Scientist: The target is a DNA alkylation repair enzyme from Rhodobacterales.

Target sequence: MTLDEALADLRARIEPGRAEGAAAYHKVEREYLGVTNPAINEITTGWRRTLTVDERVTLADALWQTDIYEARLAAAKLLTQARIKGDAPVWALIVSWVPDFDSWAIADHVCMAGQKRLVADPTRVDTVEGWTTSDHMWTRRAALVITLPWTKQNHPKPEDLAIRDRVLGWAASYVDDREWFIQKAVAWWLRDLSKHDPDRTRAFLAAHGDRMKAFARKEAGKYLA

Starting minibinder: DEEDEIMDFLDPMMDELEALLDDADDDDDAITEGGMTADELESLYWDFKFLYYSLWAYFEARR

Folding the sequences together gives this model.
Amino acid sequence: MTLDEALADLRARIEPGRAEGAAAYHKVEREYLGVTNPAINEITTGWRRTLTVDERVTLADALWQTDIYEARLAAAKLLTQARIKGDAPVWALIVSWVPDFDSWAIADHVCMAGQKRLVADPTRVDTVEGWTTSDHMWTRRAALVITLPWTKQNHPKPEDLAIRDRVLGWAASYVDDREWFIQKAVAWWLRDLSKHDPDRTRAFLAAHGDRMKAFARKEAGKYLA
Amino acid sequence: DEEDEIMDFLDPMMDELEALLDDADDDDDAITEGGMTADELESLYWDFKFLYYSLWAYFEARR
């Protein structure tokens, strides 16, 4: 499948008037087609069924380079799969996109694909740690979003607990950051963790909660007694 | 204040959708307990997140 064929598939689903609303919502200058999220998902599901992993990597990078909003969402969806044999090129491509993040929707779609790659090979957390000191807010935020799978284990192995502790250290380094999306990501990670590891969540809030924004502290403690 | 309460109400719904999606992700065509495929559940998840962040943006613009 060529880039032009993939773009034609997306353009066939344009809804008049939607592109203007998306541009106003996201406030980042780029092309917006006006394709609904369900339509993008339907199209990309069809592509995944007919393309090999190597073809998906090639197409996803071509879609990303257009800087079209819906093409970048489609690129991320095209790479999102739990089991991928020989996934090193998929991980490399995801990592290459992180510096380009400029919206929660693009970042979270790519991070969902990245979550699958992190679970497949947890040593990739070493790469993610490098994002935590970036001057780019979306790159720092991605470190928390992409590691969300480590909030969800009920019976974590020692190596999973070590990763939890690493990410909690990153979250602690973020608590003074007044950006809403950073505070929300910290709160999100802690809220999910509190359902599976309330003691680590309580310890975090006792040590750092006073420096969090009020909404984030309340959210992080939501499930704690 | 009431705006924060609305967001607090939506947070657990997003958490439940994520959990359902995580459980369904092993088989693209598997039907969940709710009668949805993994792809249908993923579409619902993203529609909910767009609603969630749209509502937050609306509240922030009014403050």
């Amino acid at each position: 499948m060529t880039l032009d064929e993939a773009l034609a598939d997306l353009r066939a689903r344009i809804e008049p008037g939607r592109a203007e609303g998306a541009a106003a919502y996201h406030k980042v200058e780029r092309e917006y087609l006006g394709v609904t999220n369900p339509a993008i998902n339907e199209i990309t599901t069809g592509w995944r069924r007919t393309l090999t992993v190597d073809e998906r990597v090639t197409l996803a990078d071509a879609l990303w380079q257009t800087d079209i909003y819906e093409a970048r969402l489609a690129a991320a969806k095209l790479l999102t799969q739990a089991r991928i044999k020989g996934d090193a090129p998929v991980w490399a491509l995801i990592v290459s996109w992180v510096p380009d993040f400029d919206s929660w929707a693009i970042a979270d779609h790519v991070c969902m694909a990245g979550q699958k790659r992190l679970v497949a090979d947890p040593t990739r957390v070493d790469t993610v740690e490098g994002w935590t000191t970036s001057d780019h807010m979306w790159t720092r935020r991605a470190a928390l979003v992409i590691t969300l799978p480590w909030t969800k284990q009920n019976h974590p192995k020692p190596e999973d607990l070590a990763i939890r502790d690493r990410v909690l250290g990153w979250a602690a380094s973020y608590v003074d950051d007044r950006e809403w999306f950073i505070q929300k990501a910290v709160a999100w990670w802690l809220r999910d963790l509190s359902k599976h590891d309330p003691d680590r969540t309580r310890a975090f809030l006792a040590a750092h909660g006073d420096r969090m924004k009020a909404f984030a502290r309340k959210e992080a403690g939501k499930y704690l007694a | 204040d009431e705006e924060d309460e609305i967001m607090d109400f939506l947070d657990p719904m997003m958490d439940e959708l994520e959990a359902l999606l995580d459980d369904a992700d092993d088989d693209d065509d598997a039907i969940t307990e709710g009668g949805m495929t993994a792809d249908e559940l993923e579409s619902l998840y993203w529609d909910f997140k767009f609603l969630y962040y749209s509502l937050w943006a609306y509240f922030e613009a009014r403050r």

Colleague: All structures and binding outcomes here are computed predictions, with nothing measured in an assay.

Scientist: The first step mutates binder aspartate 39 to asparagine. What happens?

Colleague: Asp39, in helix 2, forms a salt bridge with target Arg48 and hydrogen bonds with Asn41 and Thr45. The mutant outperforms the start in silico and becomes the template for further mutations. Asn39 only grazes the target, but binder Asp26 gains hydrogen bonds to the backbone of target Ala82 and Arg83. The benefit may come from that loop settling differently.

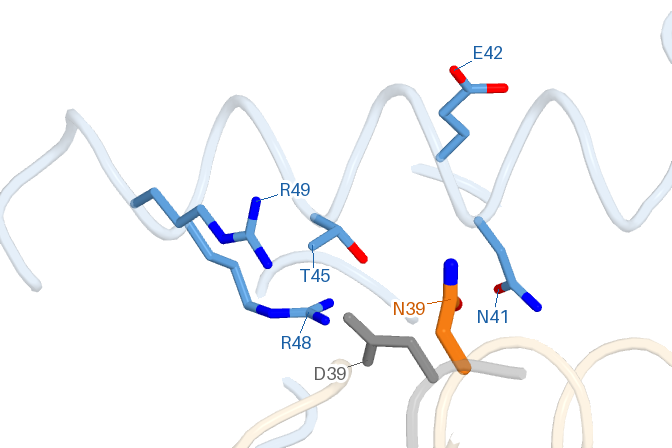
Binder aspartate 39 (gray) to asparagine (orange), with target residues including Asn41, Thr45 and Arg48 in blue. In every panel, a dashed line is a polar contact in that particular model; the text counts only contacts that most of the models share.

Scientist: What about binder aspartate 8 to glutamate, in helix 1?

Colleague: Asp8 pairs with target Lys218 and has a backbone hydrogen bond to Lys222. The mutation is predicted to be neutral, so the template stands. Glu8 keeps both interactions, suggesting that either length of acid serves.

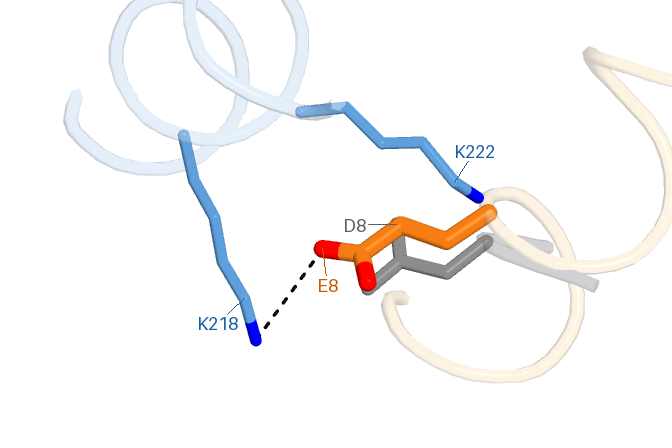
Binder aspartate 8 to glutamate, with target Lys218 and Lys222.

Scientist: And binder proline 12 to threonine?

Colleague: Pro12, within helix 1, rests against target Lys222. This is a predicted gain, and Thr12 joins the template. It hydrogen-bonds to Lys222, while binder Asp8 switches its salt bridge from target Lys218 to Lys222. Proline lacks the amide hydrogen that a helix uses, so a more regular helix may be the reason.

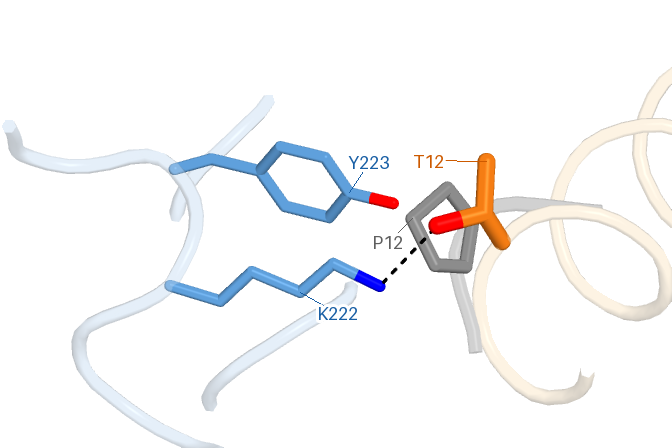
Binder proline 12 to threonine, with target Lys222 and Tyr223.

Scientist: How does binder tyrosine 53 to isoleucine fare?

Colleague: Tyr53, in helix 2, lies against target Trp104, Trp180 and Phe181. Predicted binding is about the same, and Tyr53 stays. Isoleucine touches the same rings plus target Tyr25, so this patch seems to accept a branched hydrophobic group as readily as an aromatic one.

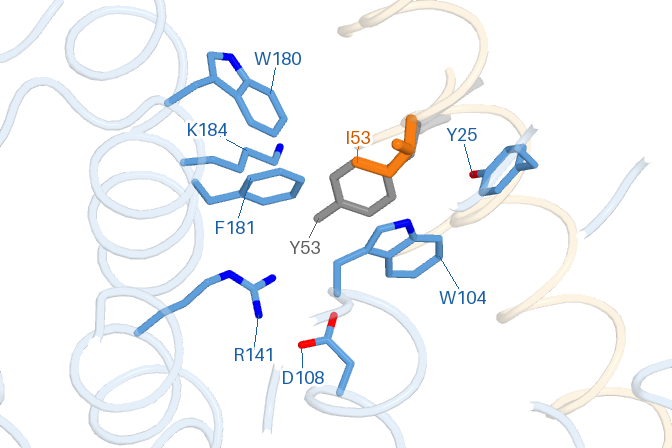
Binder tyrosine 53 to isoleucine, with target Tyr25, Trp104, Trp180 and Phe181.

Scientist: What comes of binder serine 43 to arginine, in the same helix?

Colleague: Ser43 touches target Pro38 and hydrogen-bonds to Asn41. The mutant matches the template in silico and is set aside. Arginine keeps the Pro38 contact without the hydrogen bond, which therefore looks dispensable.

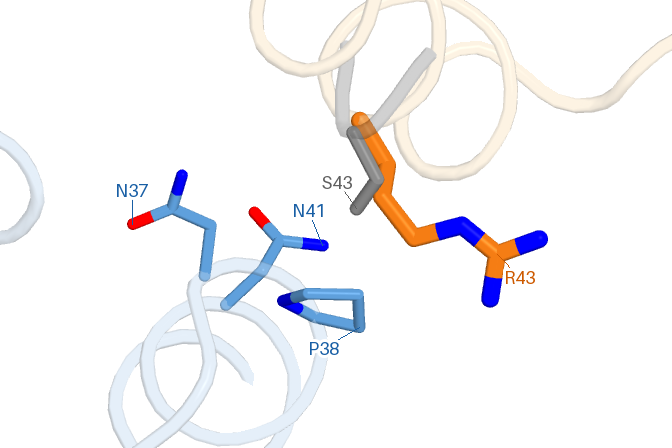
Binder serine 43 to arginine, with target Asn37, Pro38 and Asn41.

Scientist: Back in helix 1, what about binder glutamate 18 to serine?

Colleague: Glu18 forms a salt bridge with target Lys152 but sits near the negative Asp192. There is no clear predicted gain or loss, so Glu18 remains. Serine hydrogen-bonds to Lys152, and losing an attraction along with a repulsion may roughly cancel out.

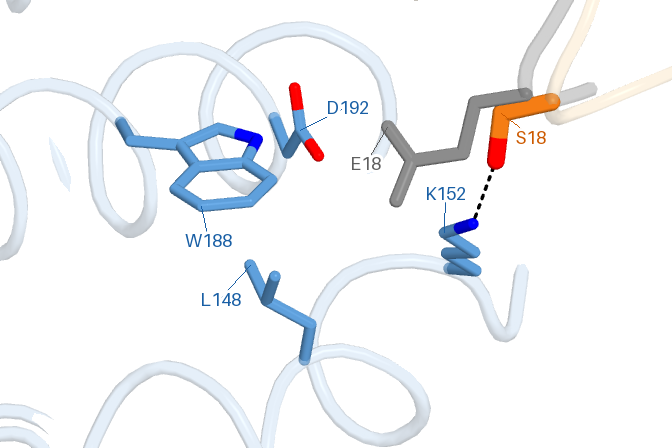
Binder glutamate 18 to serine, with target Lys152 and Asp192.

Scientist: And binder glutamate 18 to tyrosine, putting a ring beside those same target charges?

Colleague: That is predicted to be neutral too, and is not kept. Tyrosine lies against target Met112 and Lys152 and hydrogen-bonds to Gln115. These contacts may simply substitute for the salt bridge, in a position that appears tolerant of size.

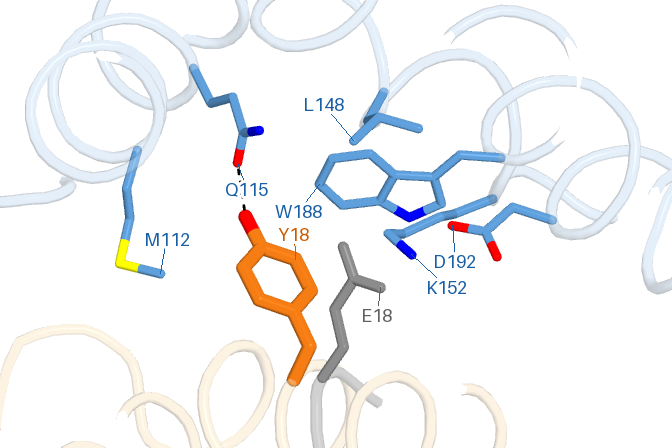
Binder glutamate 18 to tyrosine, with target Met112, Gln115 and Lys152.

Scientist: What does binder aspartate 22 to asparagine do?

Colleague: Asp22, further along helix 1, also pairs with target Lys152. Modelled binding hardly moves, and the template is unchanged. The uncharged amide only brushes target Lys116 and Lys152, suggesting that this salt bridge adds little.

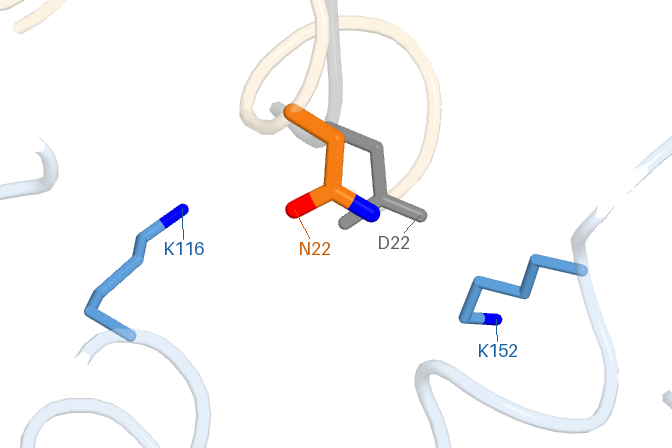
Binder aspartate 22 to asparagine, with target Lys116 and Lys152.

Scientist: The next step takes binder glutamate 42 to lysine. What follows?

Colleague: Glu42, in helix 2, forms a salt bridge with target Lys77. The charge reversal comes out even in silico, and Glu42 stays. Lysine gives up that pairing and sits near the positive target Arg48. The contacts don't explain why this carries no apparent cost.

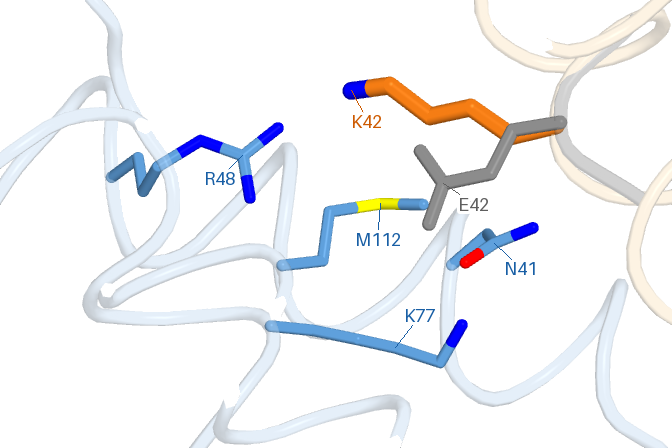
Binder glutamate 42 to lysine, with target Arg48 and Lys77.

Scientist: What about binder aspartate 22 to glutamate, lengthening the acid that meets target Lys152?

Colleague: It is predicted to bind about as tightly, so Asp22 remains. Glutamate preserves the salt bridge, and the flexible lysine probably accommodates the extra length.

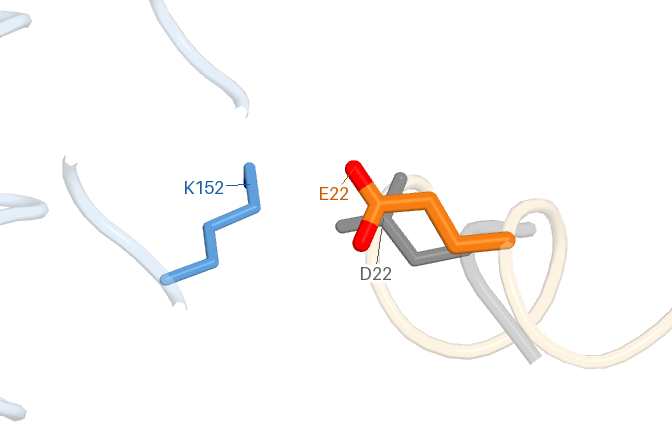
Binder aspartate 22 to glutamate, with target Lys152.

Scientist: And binder aspartate 22 to alanine, putting a methyl group in place of that Lys152 partner?

Colleague: The prediction is again neutral, and the template holds. Alanine makes no lasting contact with the target. With acid, amide and methyl all comparable, the position probably contributes little, as is common for salt bridges exposed to water.

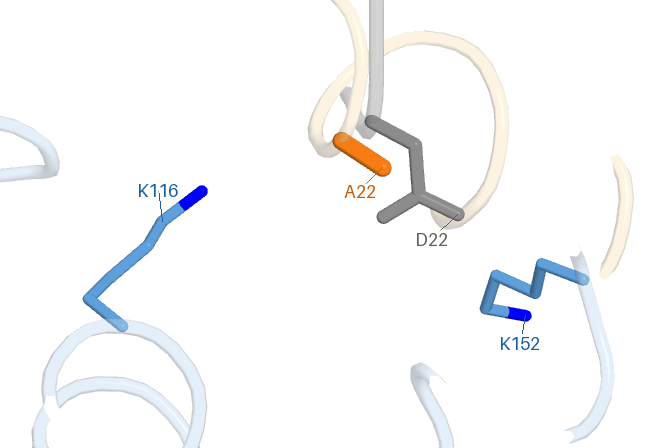
Binder aspartate 22 to alanine, with target Lys116 and Lys152.

Scientist: How about binder aspartate 25 to glycine?

Colleague: Asp25, in the loop between the helices, only skims target Arg83 in this template. The mutant performs comparably in silico and is not adopted. Glycine has no persistent target contact, but there was probably little to lose.

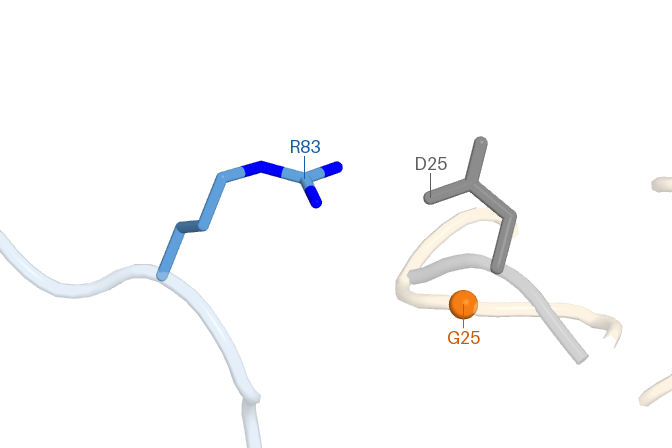
Binder aspartate 25 to glycine, with target Arg83.

Scientist: What happens with binder threonine 12 to valine?

Colleague: Thr12 hydrogen-bonds to target Lys222, and valine has a similar shape without the hydroxyl. The mutation is predicted to be neutral, so Thr12 stays. Valine simply leans on Lys222. This suggests that the earlier predicted gain owes more to removing proline than to adding a hydrogen bond.

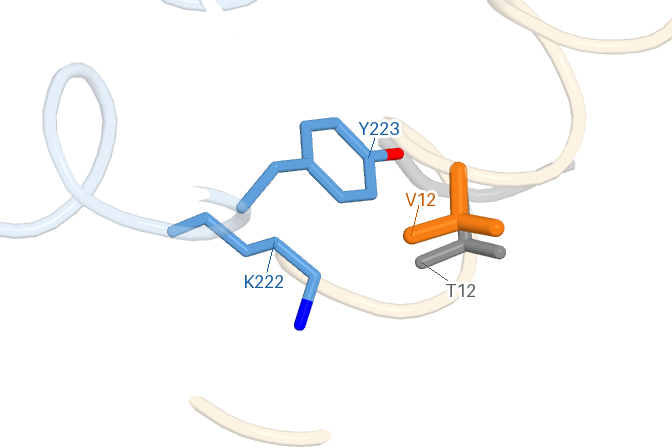
Binder threonine 12 to valine, with target Lys222 and Tyr223.

Scientist: And next door, binder aspartate 11 to asparagine?

Colleague: Asp11 forms salt bridges with target Lys184 and Arg191, but lies close to the negative Glu219. The mutant is predicted to bind more tightly and becomes the template. Asn11 hydrogen-bonds to Lys184 and still rests on Arg191, while binder Asp15 settles against target Arg191 and Tyr223. The amide likely relieves repulsion from Glu219 while preserving a polar contact.

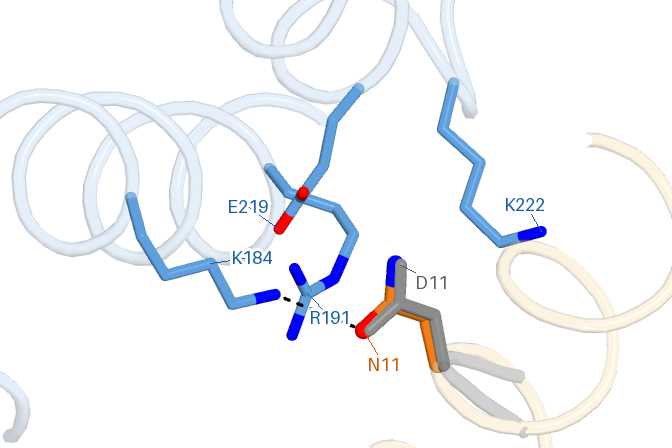
Binder aspartate 11 to asparagine, with target Lys184, Arg191 and Glu219.

Scientist: In helix 2, what does binder phenylalanine 50 to tyrosine do?

Colleague: Phe50 nestles among target Tyr25, His26, Trp104 and Ala105. Computed binding is essentially unchanged, and Phe50 is retained. The added hydroxyl reaches target Tyr69 while most ring contacts persist. That hydrogen bond may only repay the cost of taking the hydroxyl out of water.

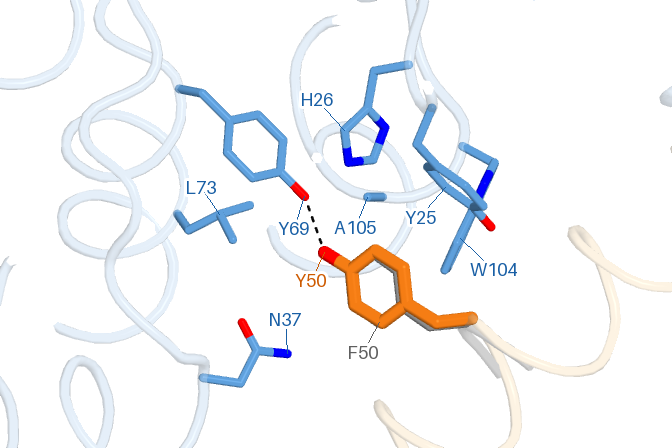
Binder phenylalanine 50 to tyrosine, with target Tyr25, His26, Tyr69 and Trp104.

Scientist: What about binder tryptophan 46 to glutamine?

Colleague: Trp46, in helix 2, spreads across target Asn37, Trp104, Asp108, His109 and Met112. The mutant is level with the template in silico, so Trp46 stays. Glutamine keeps only Asn37 and His109. New hydrogen bonds elsewhere, such as binder Glu18 to target Trp188, may compensate.

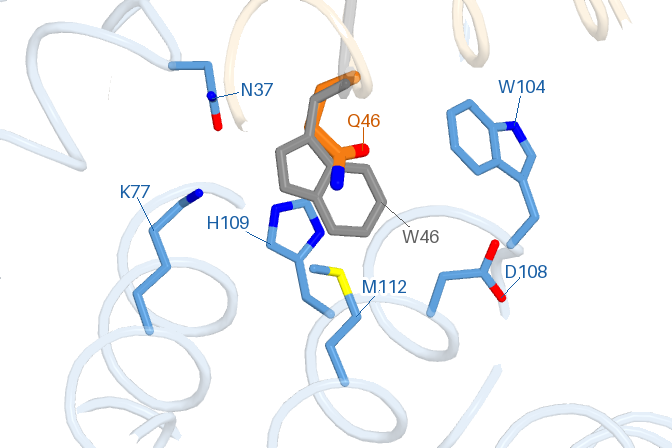
Binder tryptophan 46 to glutamine, with target Asn37, Trp104, His109 and Met112.

Scientist: And binder tryptophan 56 to histidine?

Colleague: Trp56, further along helix 2, sits against target Trp180 and Phe181. This step is predicted to be neutral and is not carried forward. The smaller ring retains the Trp180 contact, which may be enough here.

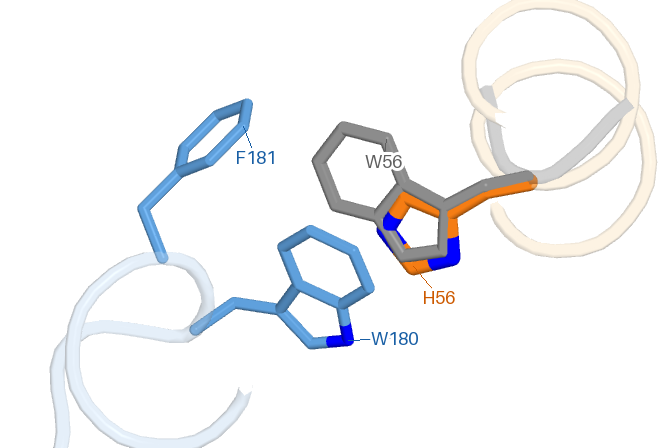
Binder tryptophan 56 to histidine, with target Trp180 and Phe181.

Scientist: How does binder aspartate 29 to serine fare?

Colleague: Asp29, in the loop, pairs with target Arg49. Predicted binding is similar, and the template keeps Asp29. Serine scarcely reaches Arg49, so that salt bridge also seems expendable.

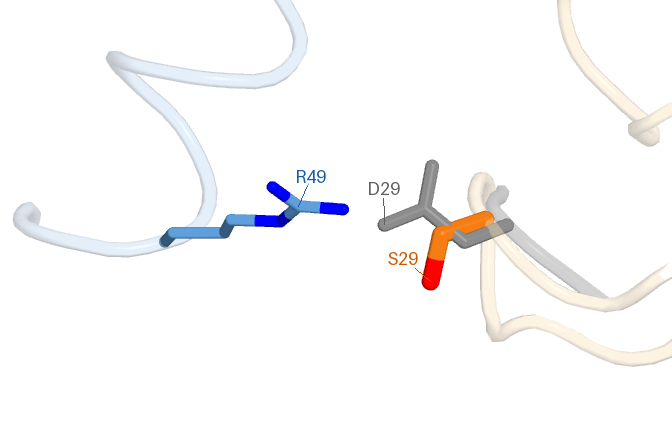
Binder aspartate 29 to serine, with target Arg49.

Scientist: Which design is best overall?

Colleague: It combines binder aspartate 39 to asparagine, proline 12 to threonine and aspartate 11 to asparagine. It far outperforms the start in silico, and its interface is predicted with confidence.

Final sequence: DEEDEIMDFLNTMMDELEALLDDADDDDDAITEGGMTANELESLYWDFKFLYYSLWAYFEARR

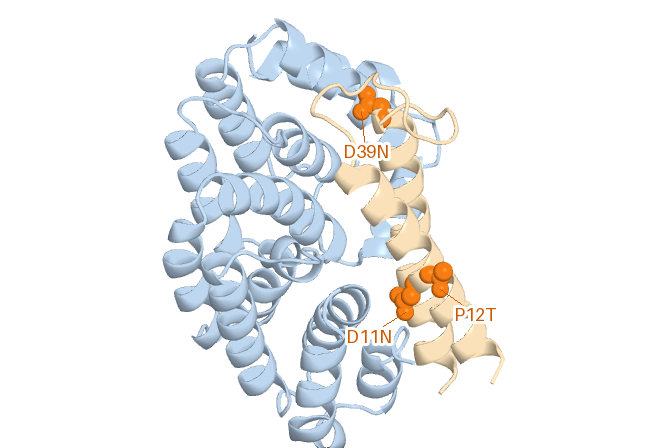
The final complex, with the target in pale blue, the binder in pale orange and the mutated side chains as orange spheres.

Scientist: So what does this target want from a binder?

Colleague: The predictions favor a hydrophobic face on helix 2. Binder Trp46, Phe50, Tyr53 and Trp56 cover the surface around target Tyr25, Trp104, Met112, Trp180 and Phe181. Each tolerates the replacement tried, even glutamine at 46, though changing several together is untested.

On helix 1, they favor a neutral amide at binder position 11, facing target Lys184 and Arg191, and threonine or valine at 12, beside target Lys222. Binder Asp15 pairs with target Arg191, and binder Asp26 holds the target loop at Ala82 and Arg83, though neither is tested by mutation. At binder position 39, asparagine is preferred.

The things to avoid in the binder appear to be proline at 12 and aspartate at 11 or 39, even though both acids make salt bridges. The ion pairs at binder positions 18, 22, 29 and 42 are individually dispensable in the predictions, so an acid is best judged by its whole neighborhood, including nearby like charges.